# A nanobody against a Clostridium DUF6075 family protein

The target was a DUF6075 family protein from an unclassified Clostridium: MKFLSKEHEERFNQCILKDRTASTDVERYALFYILSGSKDIWRKGVEKFYSFENQGILKSGLRIDLCTSSRASIKLAFNLYNGATIGKDISVMDIFTSLDTENKKLALTAIEYRVMGCK

Starting nanobody, numbered sequentially along the chain: QVQLQESGGGLVQPGGSLRLSCAASGRTISDYDASWFRQAPGKEREFVATARRGSGRTFYADSVQGRFTVSRDNAKNTVYLQMNSLKPEDTAVYYCAISEDGGRKRPDGYWGQGTQVTVSS

Predicted structure:
């Protein structure tokens, strides 16, 4: 899995460590990759979008004040996690037309990992 | 009004098999992750198995991998847990749950009342 920066990798590893995520869990790896890769999302707090207590997504996170690109990133992250279709405009084109360049890079990497189990 | 009703529990000898059923009403189970949890006396409730919505993947706790199989029958709106090669350690109340959050520790969703499985010689 290729990280955007050292900071992205450090944030991602914090999520993995806190959650005690198994190295084979592509669902949570893809989720945490997206959640840790955006400064906007990270500043809001991962706990707005994922419950470490329940080890599941929090759809209430989509009601937070987020920019269009961050909101699209979260919708994608939830869909990659367990197939959730939360909210409107969750088609591939809806998501990708809303993503900025950096969040497009995160999205493509997360999709590849989730689908291929990238080794 | 969502209701989940487990059935199929009982007393079985070690090495035996049981099939648990979880019949749902008020919601279409194909729209949800479906999970089985169990709780032995004096212990915390623990994850057993999940079937992701759609034709999605199944996941199992290490302790039951290879012995238990979770499945669905969407026409009957029912989730199953086939339990083979049962051990005394599998003795517990088994709960089914459906959820949207994909939680593996404590899914936020709807839960059944449970069915007792006792494995004893």
């Amino acid at each position: 899995m290729k990280f955007l920066s050292k900071e992205h990798e450090e944030r991602f590893n914090q999520c993995i460590l806190k959650d005690r995520t198994a190295s084979t869990d592509v669902e949570r790896y893809a989720l945490f990759y997206i959640l840790s890769g955006s400064k906007d999302i990270w500043r809001k707090g991962v706990e707005k979008f994922y419950s470490f207590e329940n080890q599941g997504i929090l759809k209430s996170g989509l009601r937070i004040d987020l920019c269009t690109s961050s909101r699209a990133s979260i919708k994608l992250a939830f869909n990659l996690y367990n197939g959730a279709t939360i909210g409107k405009d969750i088609s591939v084109m809806d998501i990708f037309t809303s993503l900025d360049t950096e969040n497009k890079k995160l999205a493509l990497t997360a999709i590849e990992y989730r689908v291929m189990g990238c080794k | 009004q969502v209701q989940l009703q487990e059935s199929g529990g009982g007393l079985v000898q070690p090495g035996g098999s049981l099939r648990l059923s979880c019949a749902a009403s008020g919601r279409t189970i194909s729209d949800y992750d479906a999970s089985w949890f169990r709780q032995a006396p004096g212990k915390e409730r623990e994850f057993v198995a999940t079937a992701r919505r759609g034709s999605g993947r199944t996941f199992y706790a290490d302790s039951v991998q290879g012995r238990f199989t979770v499945s669905r029958d969407n026409a009957k709106n029912t989730v199953y847990l086939q339990m083979n090669s049962l051990k005394p350690e599998d003795t517990a109340v088994y709960y089914c749950a459906i959820s949207e959050d994909g939680g593996r520790k404590r899914p936020d969703g709807y839960w059944g009342q449970g069915t007792q499985v006792t494995v004893s010689s």

All structures and binding effects described here were predicted by computation, not measured.

## The CDR3 backbone and neighbouring CDR2

Trial 1 made the edit G103Y in the starting nanobody, the first reference, and predicted binding was greatly reduced. The CDR3 glycine had only brushed target N54, Q55 and G56, and with tyrosine the complex could not be modelled reliably. Glycine permits unusual backbone angles and takes little space, so a large ring may have distorted or crowded the loop.

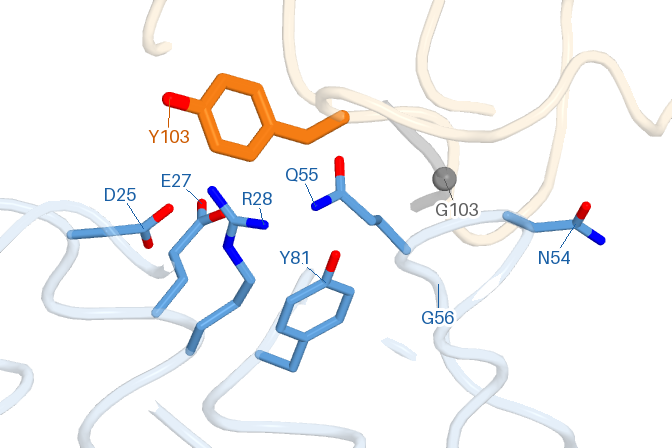
G103Y laid onto the reference pose near target N54, Q55 and G56, with the old side chain gray, the new one orange and target residues blue. In every panel, a dashed line is a polar contact in that particular model; the discussion ignores those that don't recur across predictions.

Trial 2 combined R57Y, D101S, G103S and D108V, and computed binding went down sharply. In the reference, binder R57 of CDR2 lay near the like charge of target R114. In CDR3, D101 packed against target I57 and hydrogen-bonded to it backbone to backbone, while D108 grazed target N54. The variant had no dependable pose, and no single edit could be blamed.

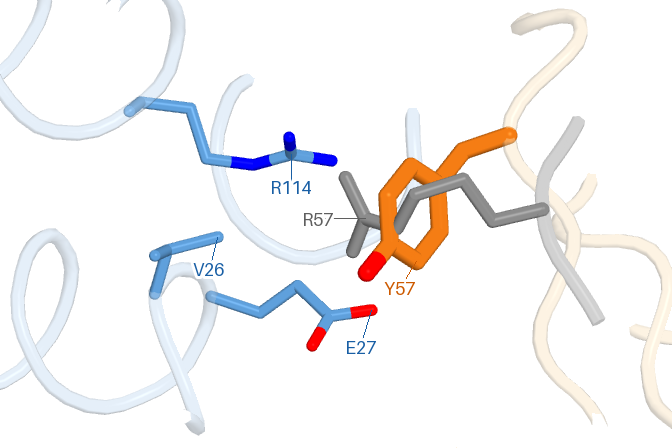
R57Y with target V26, E27 and R114.

With K105W in trial 3, the modelled interaction got much weaker. This CDR3 lysine had rested against target N54 and Q55, with a hydrogen bond between its backbone and that of N54. The tryptophan variant could not be placed with confidence; a rigid, bulky ring may fit poorly where a flexible chain had lain.

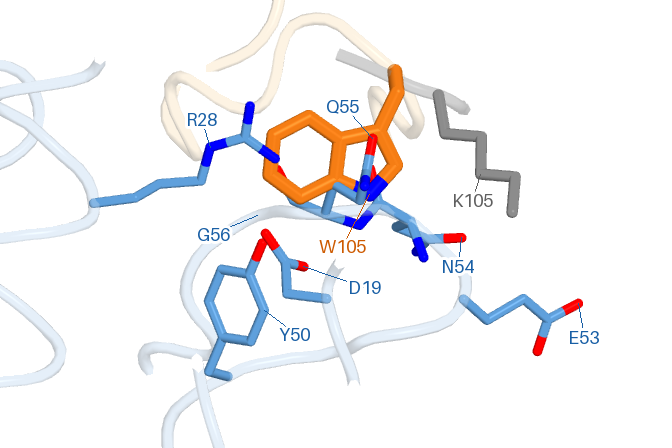
K105W laid onto the reference pose near target E53, N54 and Q55.

Trial 4 tried K105S, and predicted affinity fell, though less steeply. Again the pose was uncertain. Serine could in principle make the same backbone bond, so the loss suggested that lysine's reach along target N54 and Q55, or its positive charge, also mattered.

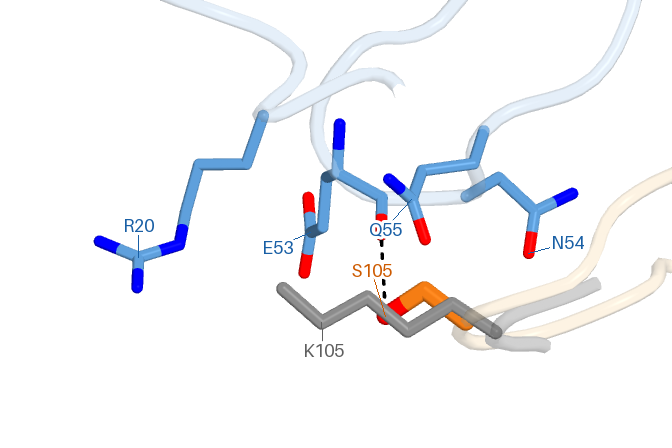
K105S with target R20, E53, N54 and Q55.

In trial 5, G102T made predicted binding far weaker. The backbone of this CDR3 glycine had hydrogen-bonded to target Y81, and no reliable pose emerged with threonine. A side chain that branches next to the backbone restricts its angles, which may have disfavored the shape that this bond needed.

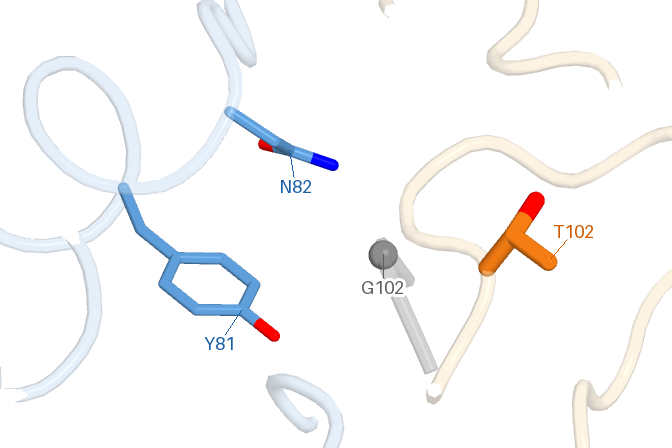
G102T laid onto the reference pose beside target Y81 and N82.

Trial 6 introduced R52L in CDR2 and left predicted binding about unchanged. The arginine had formed a salt bridge with target E27 and packed against target N82. Leucine packed against E27 instead, and binder R53 took up contact with N82, while binder R104 lost its own salt bridge to E27. The new packing may have offset the lost charge pairing. R52 was kept.

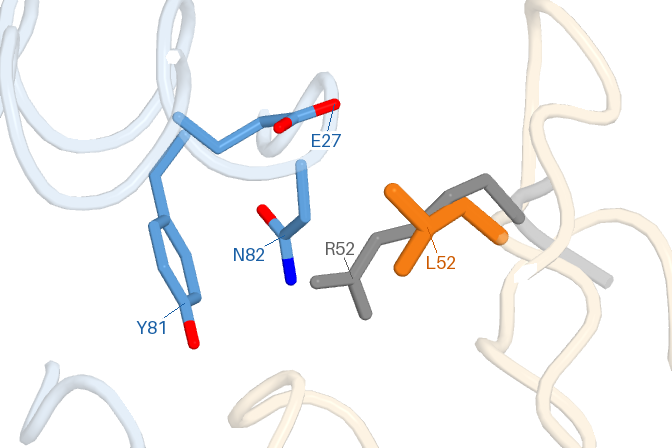
R52L with target E27, Y81 and N82.

Computed binding dropped steeply with G102D in trial 7. The glycine's bond to target Y81 gave way to an uncertain pose. Aspartate differs from threonine in charge and shape, so the similar result suggested a difficulty with having any side chain here.

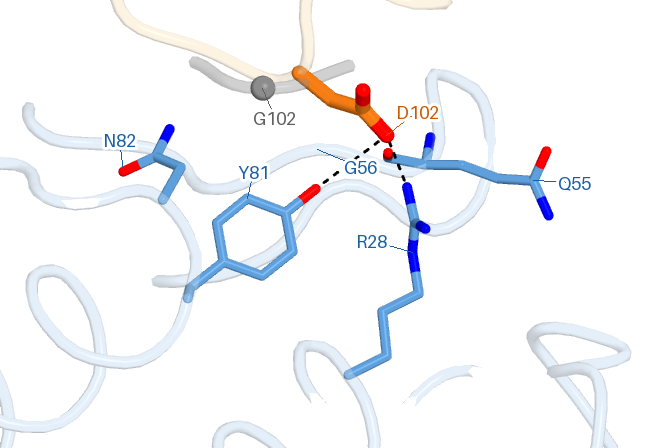
G102D with target R28, Y81 and N82.

## The CDR3 flanks and the E27 contact

Trial 8 made D108N, and predicted affinity stayed essentially level. Like the aspartate, asparagine made only glancing contact with target N54. Removing the charge while keeping the shape seemed to matter little at this edge of the interface, and the edit was not adopted.

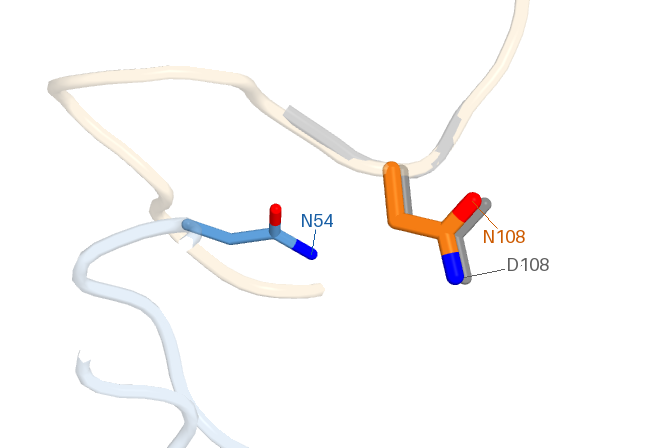
D108N beside target N54.

Trial 9 brought together R53G, S55G, G103A and D108E, and predicted binding was much reduced. In CDR2, binder R53 had lightly touched target N82, G83 and A84, and S55 had no consistent contact. The CDR3 residues G103 and D108 had also made only faint contacts, yet the variant lacked a credible pose. A change in loop shape was plausible, particularly at position 103, but the edits could not be separated.

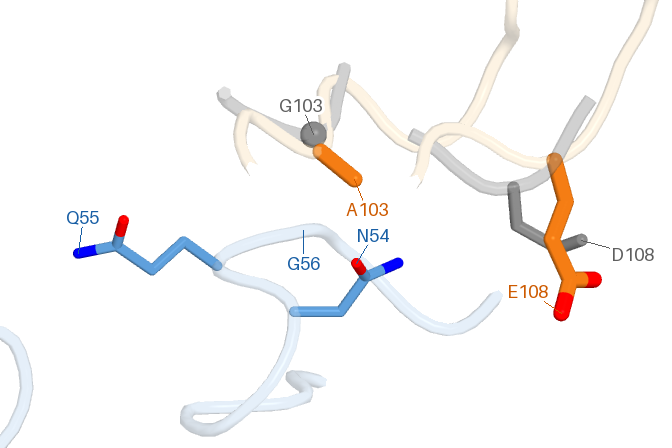
G103A and D108E with target N54, Q55 and G56.

K105V, in trial 10, weakened the modelled interaction and left the pose in doubt. Valine is short, branched and uncharged, and probably could not follow lysine's path along target N54 and Q55. Together with serine and tryptophan, it pointed to a preference for a long, flexible, positive side chain.

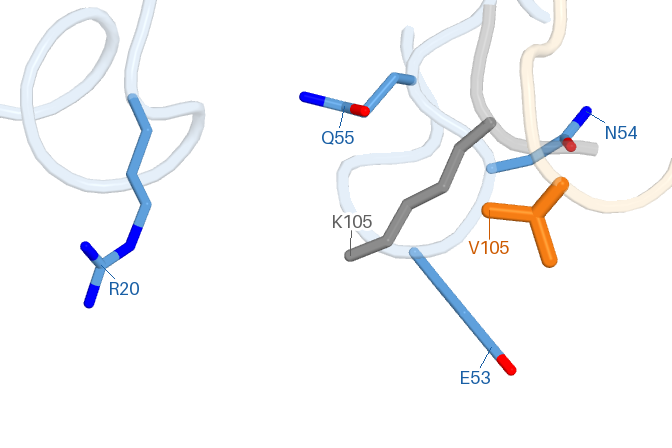
K105V with target R20, E53, N54 and Q55.

Trial 11 combined F59I, E100D, G103P and R104P, and predicted affinity fell a long way. Binder F59 in CDR2 had packed against target E27. In CDR3, E100 had formed a salt bridge with target K59 and a backbone hydrogen bond to target N82. Binder R104 had paired with target D25 and E27 and bonded to the backbone of target N54 and Q55. No trustworthy pose remained. Aspartate shortens the acid's reach, and proline stiffens a loop and cannot donate a backbone hydrogen bond, so several causes were possible.

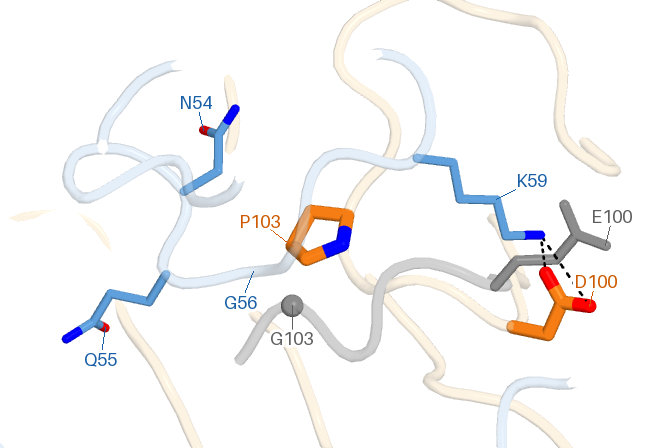
E100D and G103P with target N54, Q55, G56 and K59.

Trial 12 tested G102A, and computed binding went far down. Adding only a methyl group to the glycine that bonded to target Y81 was enough to make the pose unreliable. This strengthened the inference that the position needed glycine's backbone freedom or its minimal size.

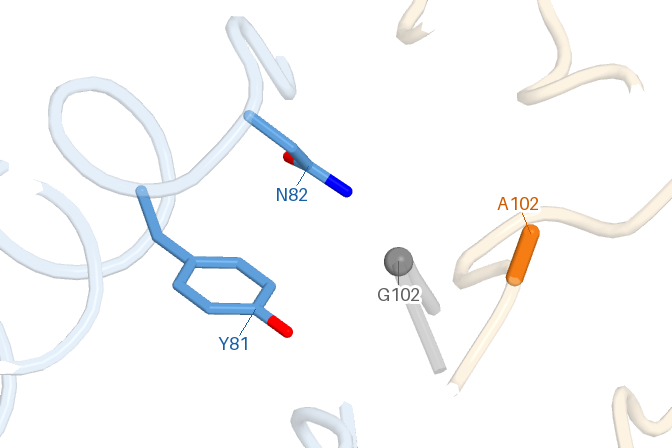
G102A beside target Y81 and N82.

In trial 13, F59M improved predicted binding. Methionine packed against target E27, as phenylalanine had. In CDR3, binder R106 gained packing and a backbone-to-backbone bond with target N54, while K105 stopped packing on that residue. A flexible side chain may have let the nanobody settle differently, although the contact at position 59 did not itself explain the gain. This variant became the reference.

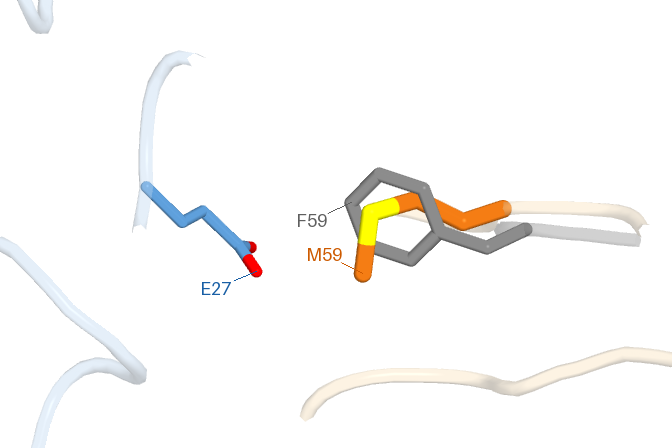
F59M beside target E27.

## Around target R28, Q55 and N82

Trial 14 made R104T, with no real change in predicted binding. In the new reference, the arginine formed a salt bridge with target D25 but lay close to the positive target R28. Threonine gave up that bridge and the backbone bond to target N54, kept the one to target Q55, and both packed against and hydrogen-bonded to R28. Elsewhere, binder R52 came near R28, and M59 lost its packing on target E27. Gains and losses apparently balanced, and the reference stayed.

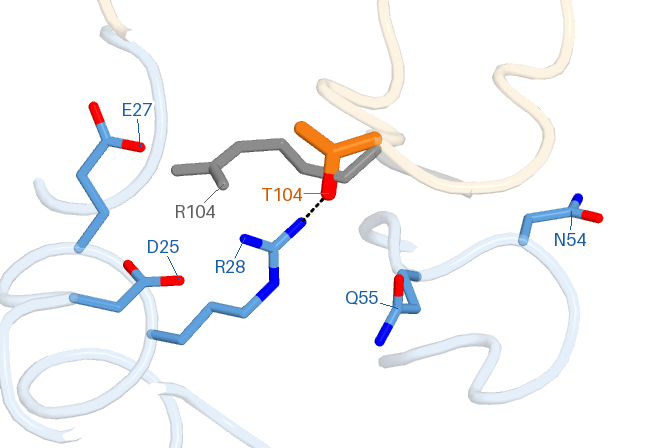
R104T with target D25, R28, N54 and Q55.

Trial 15 combined R53Q, D101N, R104T and K105R, and the modelled interaction got stronger. Binder Q53 packed against target N82 and G83, where arginine had made only faint contact near N82. N101 kept the aspartate's contacts with target I57, lost the packing on target G56 and added a hydrogen bond to the backbone of target K59. T104 traded the D25 salt bridge for hydrogen bonds to target R28 and Q55, retaining the backbone bonds to N54 and Q55. R105 kept lysine's contacts and also reached the backbone of target D19 and F52, a task suited to arginine's long chain and hydrogen-donating tip.

Elsewhere, binder D33 gained packing on target N82, and R52 bonded to target Y81 while approaching R28. Binder M59 and R106 lost their packing on E27 and N54, respectively. R104T alone had been neutral, so the gain probably needed at least one other edit, but none could be singled out. All four entered the reference.

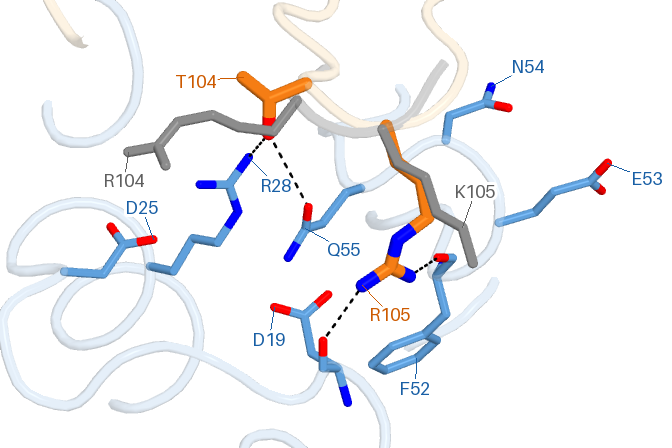
R104T and K105R with target D19, R28, F52, N54 and Q55.

With G102M in trial 16, predicted binding was much weaker. The glycine still bonded to target Y81 in the revised reference, and replacing it again left no convincing pose. Even a flexible, unbranched side chain seemed not to fit.

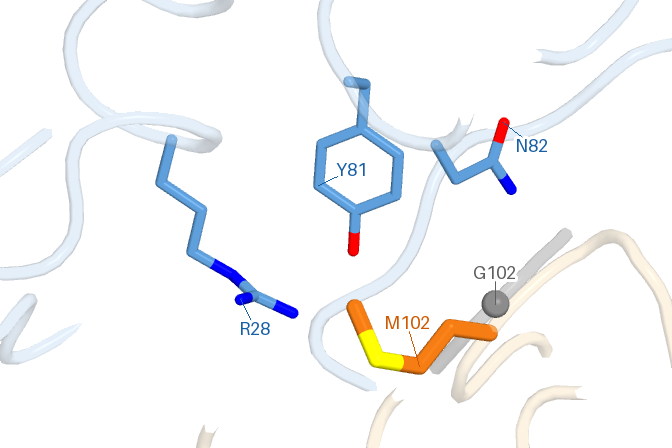
G102M with target R28, Y81 and N82.

Trial 17 tried G102R, and predicted affinity fell sharply. The variant could not be positioned reliably in place of the glycine's contact with target Y81. Small, polar, hydrophobic, acidic and basic replacements had now fared alike, which implicated backbone geometry or space more than charge.

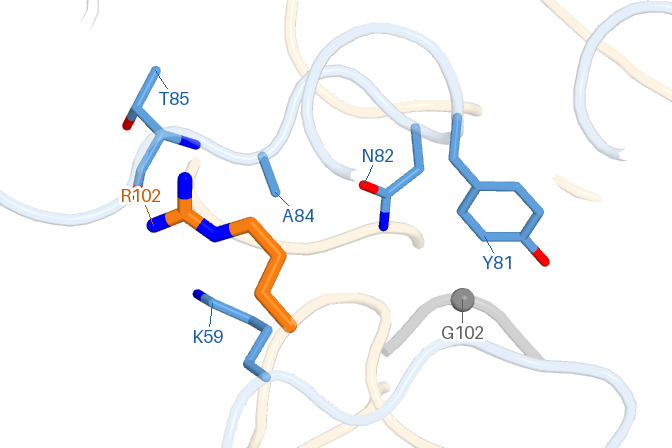
G102R laid onto the reference pose near target K59, Y81 and N82.

In trial 18, D33G greatly reduced predicted binding. This CDR1 aspartate had packed against target N82 and hydrogen-bonded to it, a natural pairing of carboxylate and amide. With glycine the pose was uncertain, suggesting that the side chain anchored the interface or supported the loop's shape.

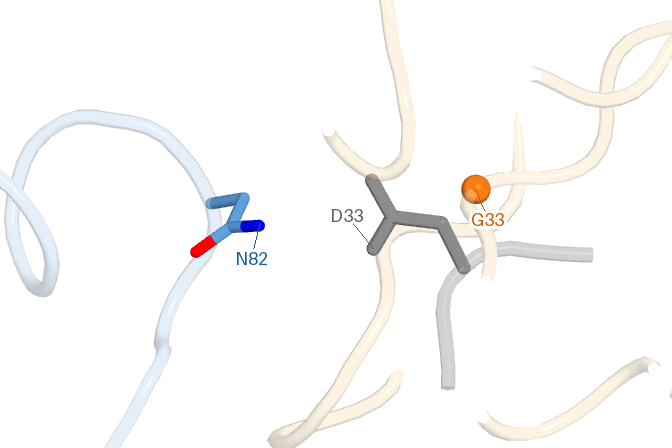
D33G beside target N82.

Trial 19 made R57L, and computed binding went up. The CDR2 arginine had sat near the positive target R114, whereas leucine only skimmed target N82, G83 and R114. Binder Q53 and G54 gained hydrogen bonds between their backbones and that of N82, although Q53 lost its packing on G83. Relief of repulsion may have let CDR2 settle closer. Tyrosine had also removed this charge in trial 2, but the accompanying edits obscured its effect. R57L was carried forward.

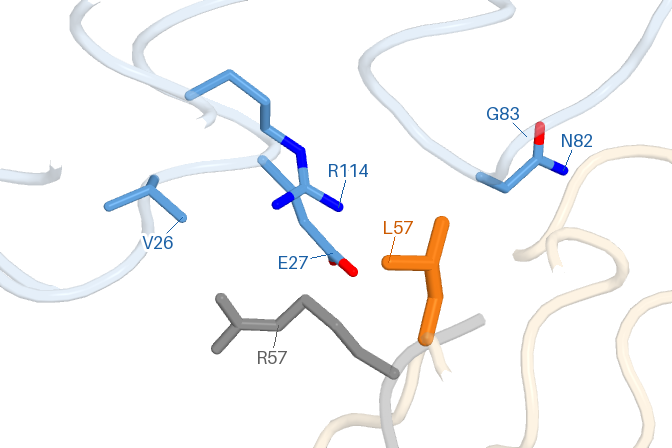
R57L with target E27, N82, G83 and R114.

## The whole interface

The best design carried R53Q, R57L, F59M, D101N, R104T and K105R. Its predicted binding was far stronger than that of the starting nanobody, and its interface was modelled with confidence.

Final sequence: QVQLQESGGGLVQPGGSLRLSCAASGRTISDYDASWFRQAPGKEREFVATARQGSGLTMYADSVQGRFTVSRDNAKNTVYLQMNSLKPEDTAVYYCAISENGGTRRPDGYWGQGTQVTVSS

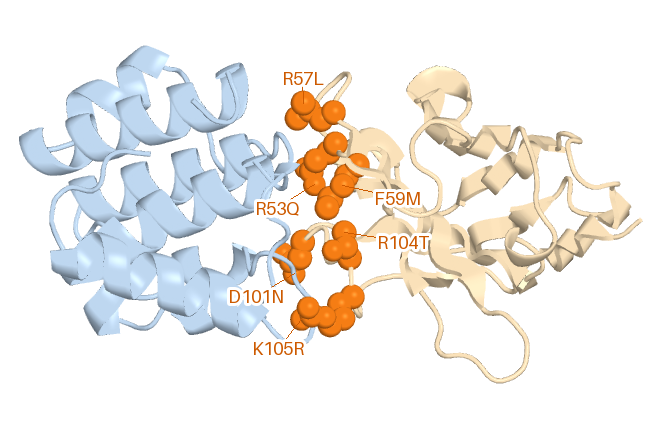
The final complex, with the target pale blue, the binder pale orange and side chains that differ from the start as orange spheres.

The predictions favored a CDR3 that bonded backbone to backbone with target N54, Q55 and I57. They favored glycine at binder position 102, facing target Y81, and probably at 103, although only tyrosine was tested there alone. Position 105 did best with lysine or arginine. Position 104 accepted either arginine pairing with target D25 or threonine bonding to target R28. The final model also had binder N101 against target I57, E100 paired with target K59 and R106 with target E53, though none was tested separately.

Around target N82, the predictions favored aspartate at binder position 33 and close contact from the CDR2 backbone at 53 and 54. Beside target E27, they preferred methionine to phenylalanine at 59 and accepted arginine or leucine at 52. They argued against any side chain at 102, short or aromatic residues at 105, glycine at 33, and a positive charge at 57 facing target R114.